The target is a STAS domain-containing protein from Paraburkholderia.

Target sequence: MAHRDVLSTTLEHRGDALVVTLAGRLDSSVAEKFHQMLRDAIVPTVRRLVIDFNGLDYINSAGLRIVLMVGKQIHGAEGRVIFVGLHGIVEEVFGTCGFLIIFDTAPSLEAALGAP

Starting antibody Fv, numbered sequentially along each chain: VH: DVQLQESGPSLVKPSQTLSLTCSVTGDSITSRFRSWIRKFPGNRLEYMGYVLYSGFTLYNPSLKSRISITRDTSKNQYYLDLNSVTTEDTATYYCANGNQEYWGQGTLVTVSA VL: DIVLTQSPATLSVTPGNSVSLSCRASQSIEGILHWYQQKSHESPRLLIKATFFRNSGIPSRFSGSGSGTDFTLSINSVETEDFGMYFCQQINQGRFTFGGGTKLEIK

Co-folded model of the target and the binder:
């Protein structure tokens, strides 16, 4: 009965990759909590940040800002950021805000976890 | 190795449609989004638009009424159609992947009577 | 509309010296600015993404800096293969803008 947060986030370390799986909506109500979770999980050994958007149906400007800030953090440590599962309005928004020039995409989680 | 190669006419008459093909080898066109960029005489660049891996297109507003980017996944090709060309559309046309890591060699298209 | 103004239009340099290329935006673009190189008879290549971050395979002598409206591409100890055109670019709110370019040539 009780409503959960509008965003469900799962974090998994796989070797030098941090896999972030999102479901629901990434908006202003959850943005700071999401950002803090990622800051805590991005330890010095993380060389790849993989964000799986298959379950995410909505993102607003607050959510986009968090993705950009965390992506810049990984890039500043010479890492890679890879998106999988972009679709619907989230894909369109990532295109219009220029994220797809800044960050990489992959067709699947397994492709994102492979080289390079 | 990933390679992109533009093909199409080198000469197009004003008011016609400029149609170009980008052939991709070494990568599936649906694994990345794909773009078209052009370089005018005088070295000015214009990002024309792209097709996202879902098929959604995003066009430079300056071209929106004239441009179409489509693809054929069975041929691993994507296409540029630019309608109602004028001499101002004379340029070298490039295809590229979305992160612009891979570019074609470019093809010069001259719009002239 | 966001206009990117690059200066100087032409920059002559002796190999081994360092240079800085300027890109000025007509309004703040919040640090999402990219730098491209295009040598004669080659396709453009992405050098710096999001103001600061070298693209894969780009030598460390290239670096980017800036914020707000003022952005700089620096080339430390220019090599002969660095001569060519340099463009800045932004994408914001579905608008795609390149600067007019800076030609880097041998002095």
């Amino acid at each position: 009965m009780a409503h959960r947060d509008v965003l469900s986030t799962t974090l998994e370390h796989r070797g030098d990759a941090l896999v972030v799986t999102l479901a629901g909506r990434l908006d202003s109500s959850v943005a700071e909590k999401f950002h803090q979770m990622l800051r805590d999980a991005i330890v010095p050994t993380v060389r790849r940040l993989v964000i799986d958007f298959n379950g995410l149906d909505y993102i607003n400007s607050a959510g986009l800002r968090i993705v950009l800030m965390v992506g810049k953090q990984i890039h500043g440590a010479e890492g890679r950021v890879i998106f999988v599962g972009l679709h619907g309005i989230v894909e369109e928004v990532f295109g219009t805000c220029g994220f797809l020039i800044i960050f990489d995409t992959a067709p699947s989680l397994e492709a994102a976890l492979g080289a390079p | 190795d990933v390679q992109l190669q533009e093909s199409g006419p080198s000469l197009v008459k004003p008011s016609q449609t400029l149609s170009l093909t980008c052939s991709v080898t070494g990568d599936s066109i649906t694994s990345r989004f794909r773009s078209w960029i052009r370089k005018f005489p005088g070295n000015r660049l214009e990002y024309m638009g792209y097709v996202l891996y879902s098929g959604f297109t995003l066009y430079n507003p300056s071209l929106k009424s004239r441009i179409s980017i489509t693809r054929d996944t069975s041929k691993n090709q994507y296409y540029l159609d630019l309608n109602s060309v004028t001499t101002e559309d004379t340029a070298t046309y490039y295809c590229a992947n979305g992160n612009q890591e891979y570019w074609g060699q470019g093809t010069l298209v001259t719009v002239s009577a | 509309d966001i206009v990117l103004t690059q200066s100087p239009a032409t920059l002559s340099v002796t190999p081994g010296n360092s240079v800085s290329l300027s890109c000025r935006a007509s309004q703040s673009i919040e640090g999402i600015l990219h730098w491209y190189q295009q040598k004669s008879h080659e396709s453009p290549r992405l050098l710096i993404k999001a103001t600061f971050f070298r693209n894969s395979g780009i030598p460390s002598r290239f670096s980017g800096s800036g914020s707000g409206t003022d952005f700089t591409l620096s080339i430390n100890s220019v090599e002969t293969e660095d001569f060519g055109m340099y463009f800045c670019q932004q994408i914001n709110q579905g608008r795609f803008t390149f600067g007019g370019g800076t030609k880097l040539e041998i002095k």

Every structure here is computed, and every effect on binding is a prediction from a modelled interface rather than a measurement.

Problem: What happens with heavy-chain N99M and light-chain H34Y+N92H?

Solution: Predicted binding is much weaker. In the parent sequence, N99 in CDR-H3 hydrogen bonds to target D104, which methionine's side chain cannot do. H34 in CDR-L1 rests against target I101 and I102, where tyrosine may be too large, while N92 in CDR-L3 only grazes target T96. The new complex is too uncertain to assign blame, and the parent sequence stays.

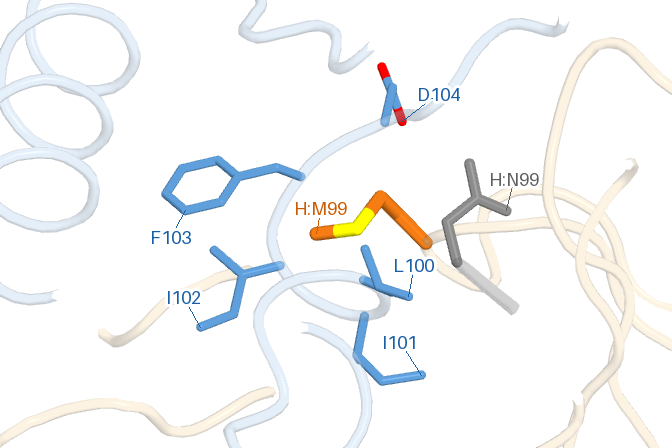
Heavy-chain N99M near target L100, I101 and D104, with the old side chain gray, the new one orange and target residues blue. The close-ups each come from a single predicted structure, whose polar contacts are dashed; the text follows the consensus of the predictions, so the two can differ.

Problem: How does heavy-chain G98Q fare with light-chain F96W?

Solution: The pair is predicted to impair binding and is dropped. G98 in CDR-H3 only brushes target L100 and I101, and F96 in CDR-L3 has no consistent contact. Both side chains grow, but with no reliable model of the new complex, the contacts leave the loss unexplained.

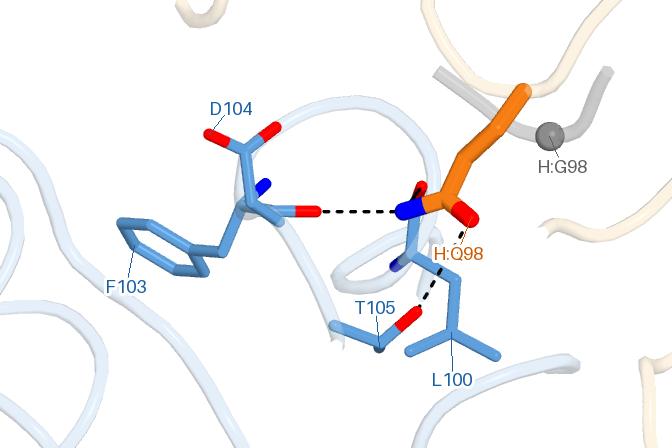
Heavy-chain G98Q near target L100, D104 and T105.

Problem: What about heavy-chain Y50W with light-chain R54L?

Solution: The modelled interaction gets weaker, so neither is kept. Y50 in CDR-H2 lies against target G95 and hydrogen bonds to its backbone, and R54 in CDR-L2 forms a salt bridge with target E78. Losing the hydroxyl or the positive charge could be responsible, though the new arrangement is uncertain.

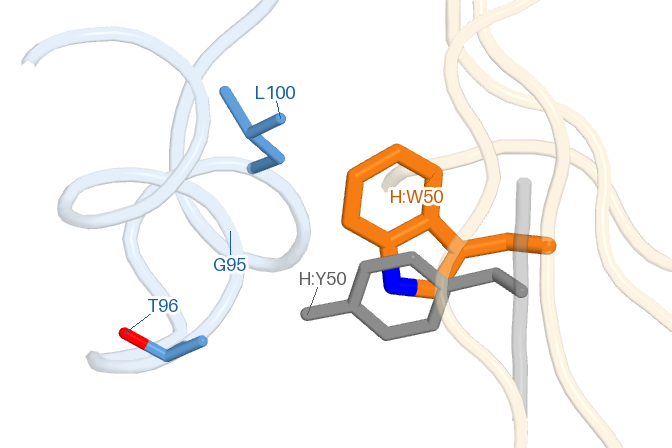
Heavy-chain Y50W near target G95, T96 and L100.

Problem: What do heavy-chain S54H and light-chain A50T do?

Solution: They are expected to reduce affinity sharply and are discarded. S54 in CDR-H2 hydrogen bonds to target E91 through both backbone and side chain, and A50 in CDR-L2 touches target I102. No dependable complex emerges, but larger residues may crowd these close contacts.

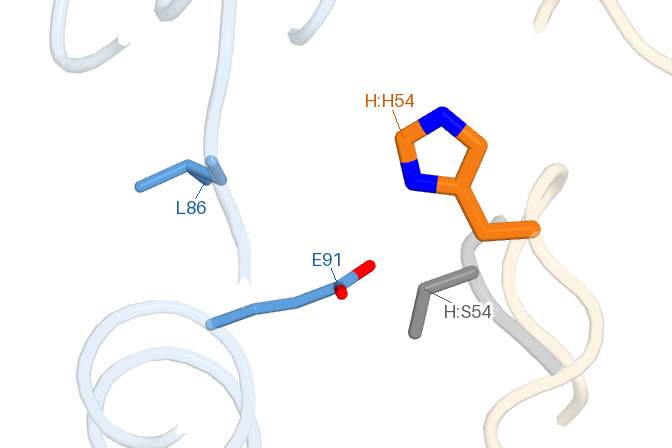
Heavy-chain S54H near target L86 and E91.

Problem: How does a design with heavy-chain F56H+G98L and light-chain F53Y compare?

Solution: It is computed to be strongly unfavorable and is set aside. F56 in CDR-H2 leans on target E92, and F53 in CDR-L2 covers target K72, H75 and G76. Both rings become more polar, while leucine adds nonpolar bulk to CDR-H3. The uncertain model cannot separate these effects.

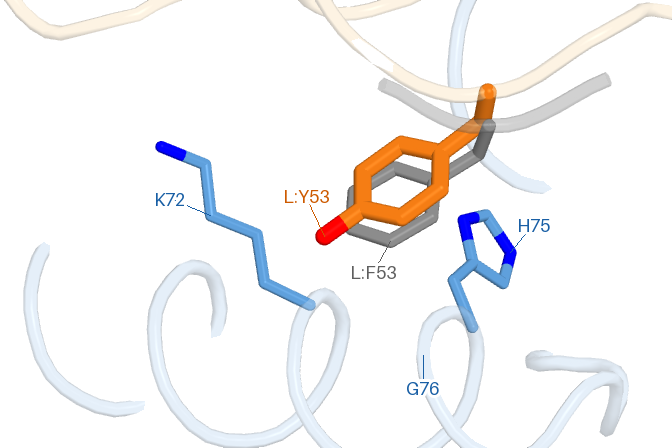
Light-chain F53Y near target K72, H75 and G76.

Problem: What follows from heavy-chain F33W and light-chain F53Q+I91S?

Solution: Predicted binding is far weaker, and the parent sequence stands. F33 in CDR-H1 meets target L100, and I91 in CDR-L3 meets target G98 and I101. Tryptophan may crowd the first site, while serine and glutamine give up hydrophobic surface, although no reliable structure confirms this.

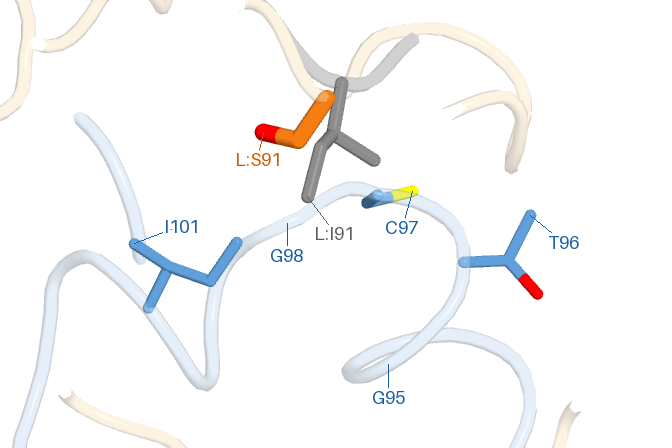
Light-chain I91S near target T96, G98 and I101.

Problem: What is the effect of heavy-chain Y50R+Y53E with light-chain H34A?

Solution: The modelled interaction gets much weaker, and the changes are dropped. Y53 in CDR-H2 uses its backbone to hydrogen bond to target E91, so glutamate could bring like charges together. Arginine replaces the ring against target G95, and alanine removes the one against target I101 and I102. The antibody's new position is unresolved.

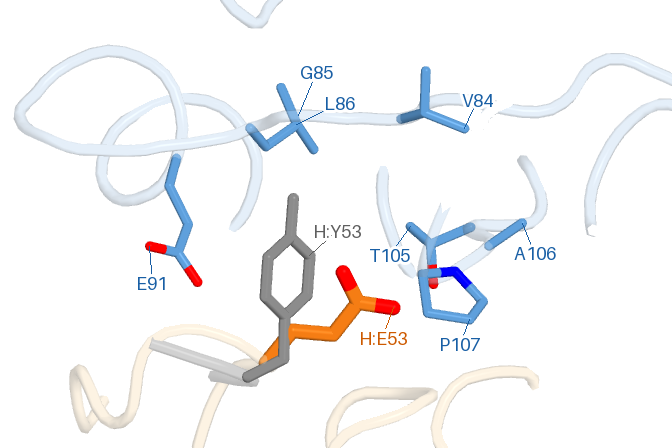
Heavy-chain Y53E, laid onto the earlier design's pose, near target L86, E91 and P107.

Problem: And heavy-chain Y53R with light-chain H34G+I91E?

Solution: This set is predicted to impair binding severely and is not kept. Arginine might complement target E91, but glycine and glutamate remove two hydrophobic contacts with target I101, possibly burying a charge there. Without a trustworthy complex, arginine's own effect is unknown.

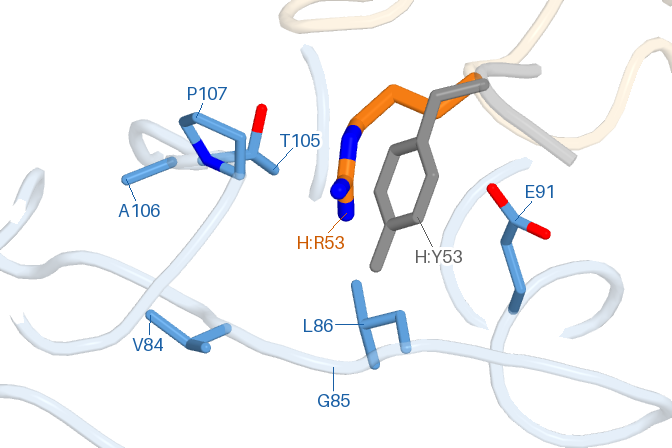
Heavy-chain Y53R near target L86, E91 and P107.

Problem: Where do heavy-chain Y50E+L52F and light-chain F53Q lead?

Solution: A large drop in affinity is expected, leaving the parent sequence in place. L52 in CDR-H2 sits against target E91, where phenylalanine needs more room. The other changes swap packing rings for polar groups, one an acid near target E91 and E92. The model is too uncertain to single out a cause.

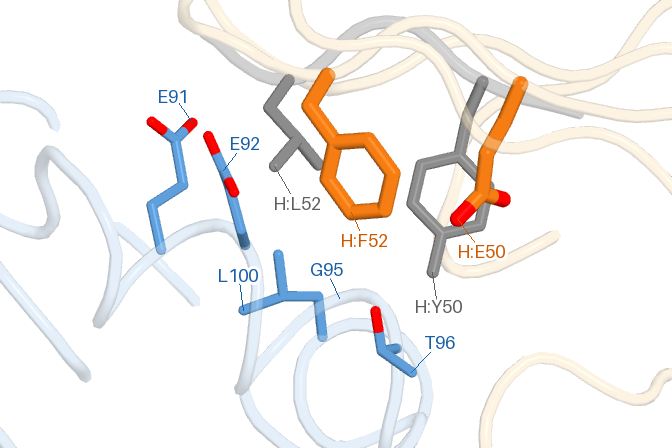
Heavy-chain L52F+Y50E near target E91, E92 and G95.

Problem: How do light-chain K49H+G94T perform?

Solution: They are computed to be highly unfavorable and are discarded. Framework K49 lies along target I102 and hydrogen bonds to its backbone, which a shorter histidine may not reach. G94 in CDR-L3 shares a backbone hydrogen bond with target T96 that branched threonine might disturb. No reliable structure settles either idea.

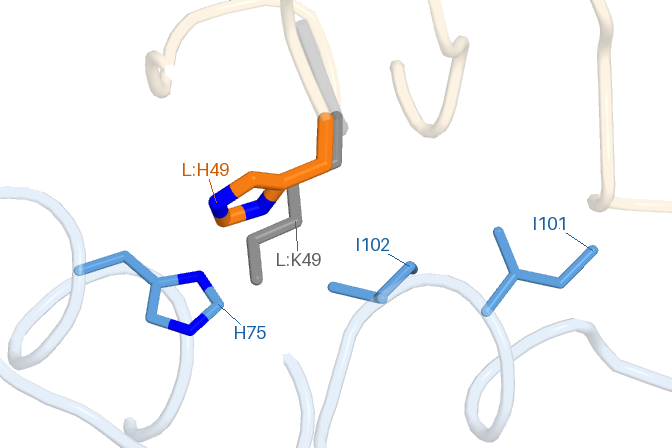
Light-chain K49H, laid onto the earlier design's pose, near target H75, I101 and I102.

Problem: What happens with heavy-chain S31E+F33M and light-chain I91T?

Solution: Predicted binding is stronger, and this design becomes the parent sequence. In CDR-H1, E31 packs against target P107, which serine only grazed, and flexible M33 reaches target I101 as well as L100. Light-chain T91 still touches target I101 and gains a backbone hydrogen bond with target G98, perhaps because a smaller branched residue lets the loop approach. Heavy-chain Y50 also shifts its hydrogen bond from target G95 to T96. The three changes share the credit.

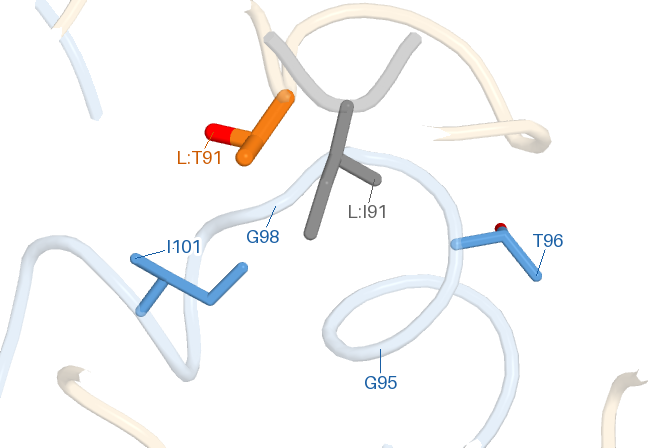
Light-chain I91T near target T96, G98 and I101.

Problem: What do heavy-chain G98Q+N99K do on this background?

Solution: The modelled interaction gets much stronger, and both are carried forward. Where glycine hardly made contact, Q98 lies against target L100 and hydrogen bonds to its backbone and to target T105. K99 gives up a backbone bond to target L100, keeps the contact with target I101 and replaces the hydrogen bond to target D104 with a salt bridge.

These gains apparently outweigh two lost contacts, heavy-chain S54 with target E91 and light-chain F53 with target K72. G98Q also appeared in a design with weaker predicted binding, so its value may depend on the accompanying changes.

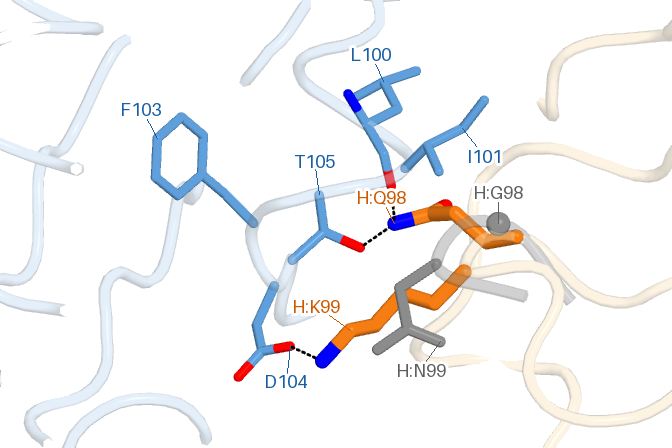
Heavy-chain G98Q+N99K near target L100, I101, D104 and T105.

Problem: How do light-chain F52D+F53M+Q93S fare?

Solution: They are expected to enhance affinity and join the parent sequence. In CDR-L2, F52 had no lasting contact, whereas D52 forms a salt bridge with target K72. M53 keeps the contact with target H75 and trades target G76 for K72 and I102, suggesting that a flexible hydrophobic chain suits this surface. S93 in CDR-L3, like the glutamine before it, only skims target T96. Light-chain K49 regains its bond to target I102, while light-chain E30 loses one to target K72.

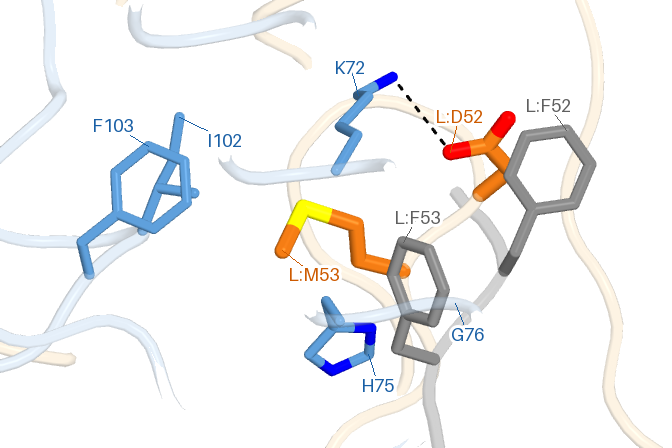
Light-chain F52D+F53M near target K72, H75 and I102.

Problem: What about heavy-chain I29V+F56V with light-chain F96W?

Solution: Predicted binding is essentially unchanged, so the parent sequence stays. W96 keeps phenylalanine's contact with target I101, adds target T96 and G98, and hydrogen bonds to the T96 backbone. V56 still touches target E92, and V29 in CDR-H1 just brushes target P107. The gains may be offset as heavy-chain M33 and K99 lose packing against target I101 and D104, respectively.

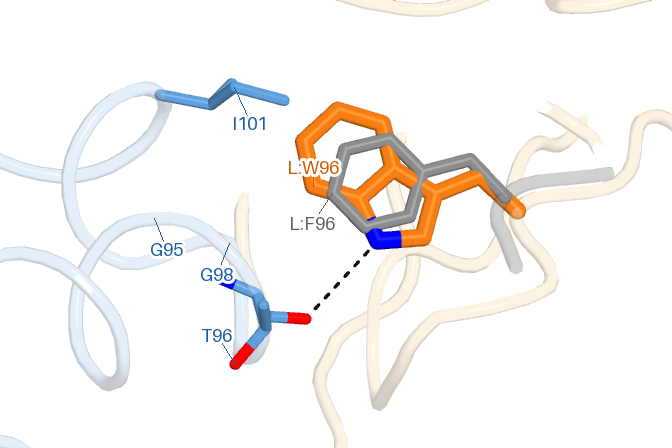
Light-chain F96W near target T96, G98 and I101.

Problem: What comes of heavy-chain Y53A with light-chain T51A+G94L?

Solution: The set is computed to be about neutral and is not adopted. A53 makes a backbone hydrogen bond to target E91 that tyrosine no longer held. L94 packs against target T96, which glycine by now only grazed, and A51 in CDR-L2 loses a faint contact with target K72. Heavy-chain R32 loses its salt bridge to target E91, which may help cancel the gains.

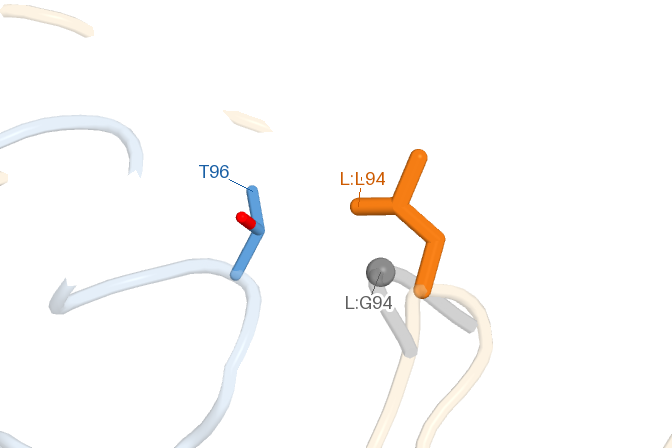
Light-chain G94L near target T96.

The best design carries heavy-chain S31E+F33M+G98Q+N99K and light-chain F52D+F53M+I91T+Q93S, and its predicted binding is far stronger than the start's.

Final sequence: VH: DVQLQESGPSLVKPSQTLSLTCSVTGDSITERMRSWIRKFPGNRLEYMGYVLYSGFTLYNPSLKSRISITRDTSKNQYYLDLNSVTTEDTATYYCANQKQEYWGQGTLVTVSA VL: DIVLTQSPATLSVTPGNSVSLSCRASQSIEGILHWYQQKSHESPRLLIKATDMRNSGIPSRFSGSGSGTDFTLSINSVETEDFGMYFCQQTNSGRFTFGGGTKLEIK

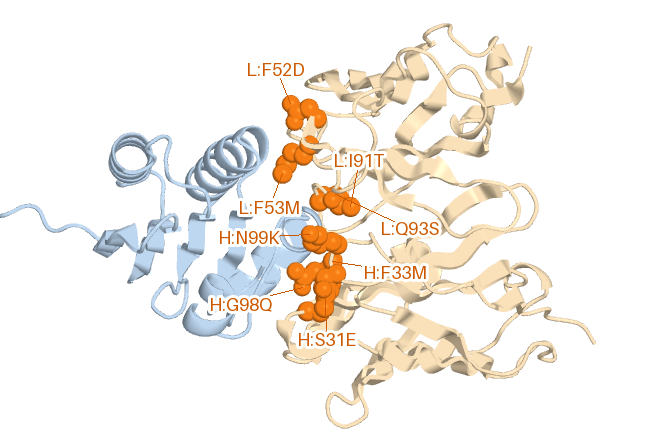
The final complex, with the target pale blue, the antibody pale orange and changed side chains as orange spheres.

The predictions favor covering the target's hydrophobic helical stretch, L100 to I102, with flexible or compact side chains: methionine at heavy-chain 33 and light-chain 53, threonine at light-chain 91 and the original light-chain H34. Around it, they favor complementary charges, with heavy-chain K99 facing target D104, heavy-chain R32 facing target E91, light-chain D52 facing target K72 and light-chain E30 facing target R65. Heavy-chain Q98, heavy-chain Y50 and light-chain K49 supply hydrogen bond donors for the target backbone at L100, T96 and I102.

They argue against replacing heavy-chain Y50 or light-chain H34, and against an acid beside target I101, though no change was tested alone. Heavy-chain 53 and 56 can accept smaller nonpolar residues, and extra bulk near target T96 brings more contact without a predicted gain.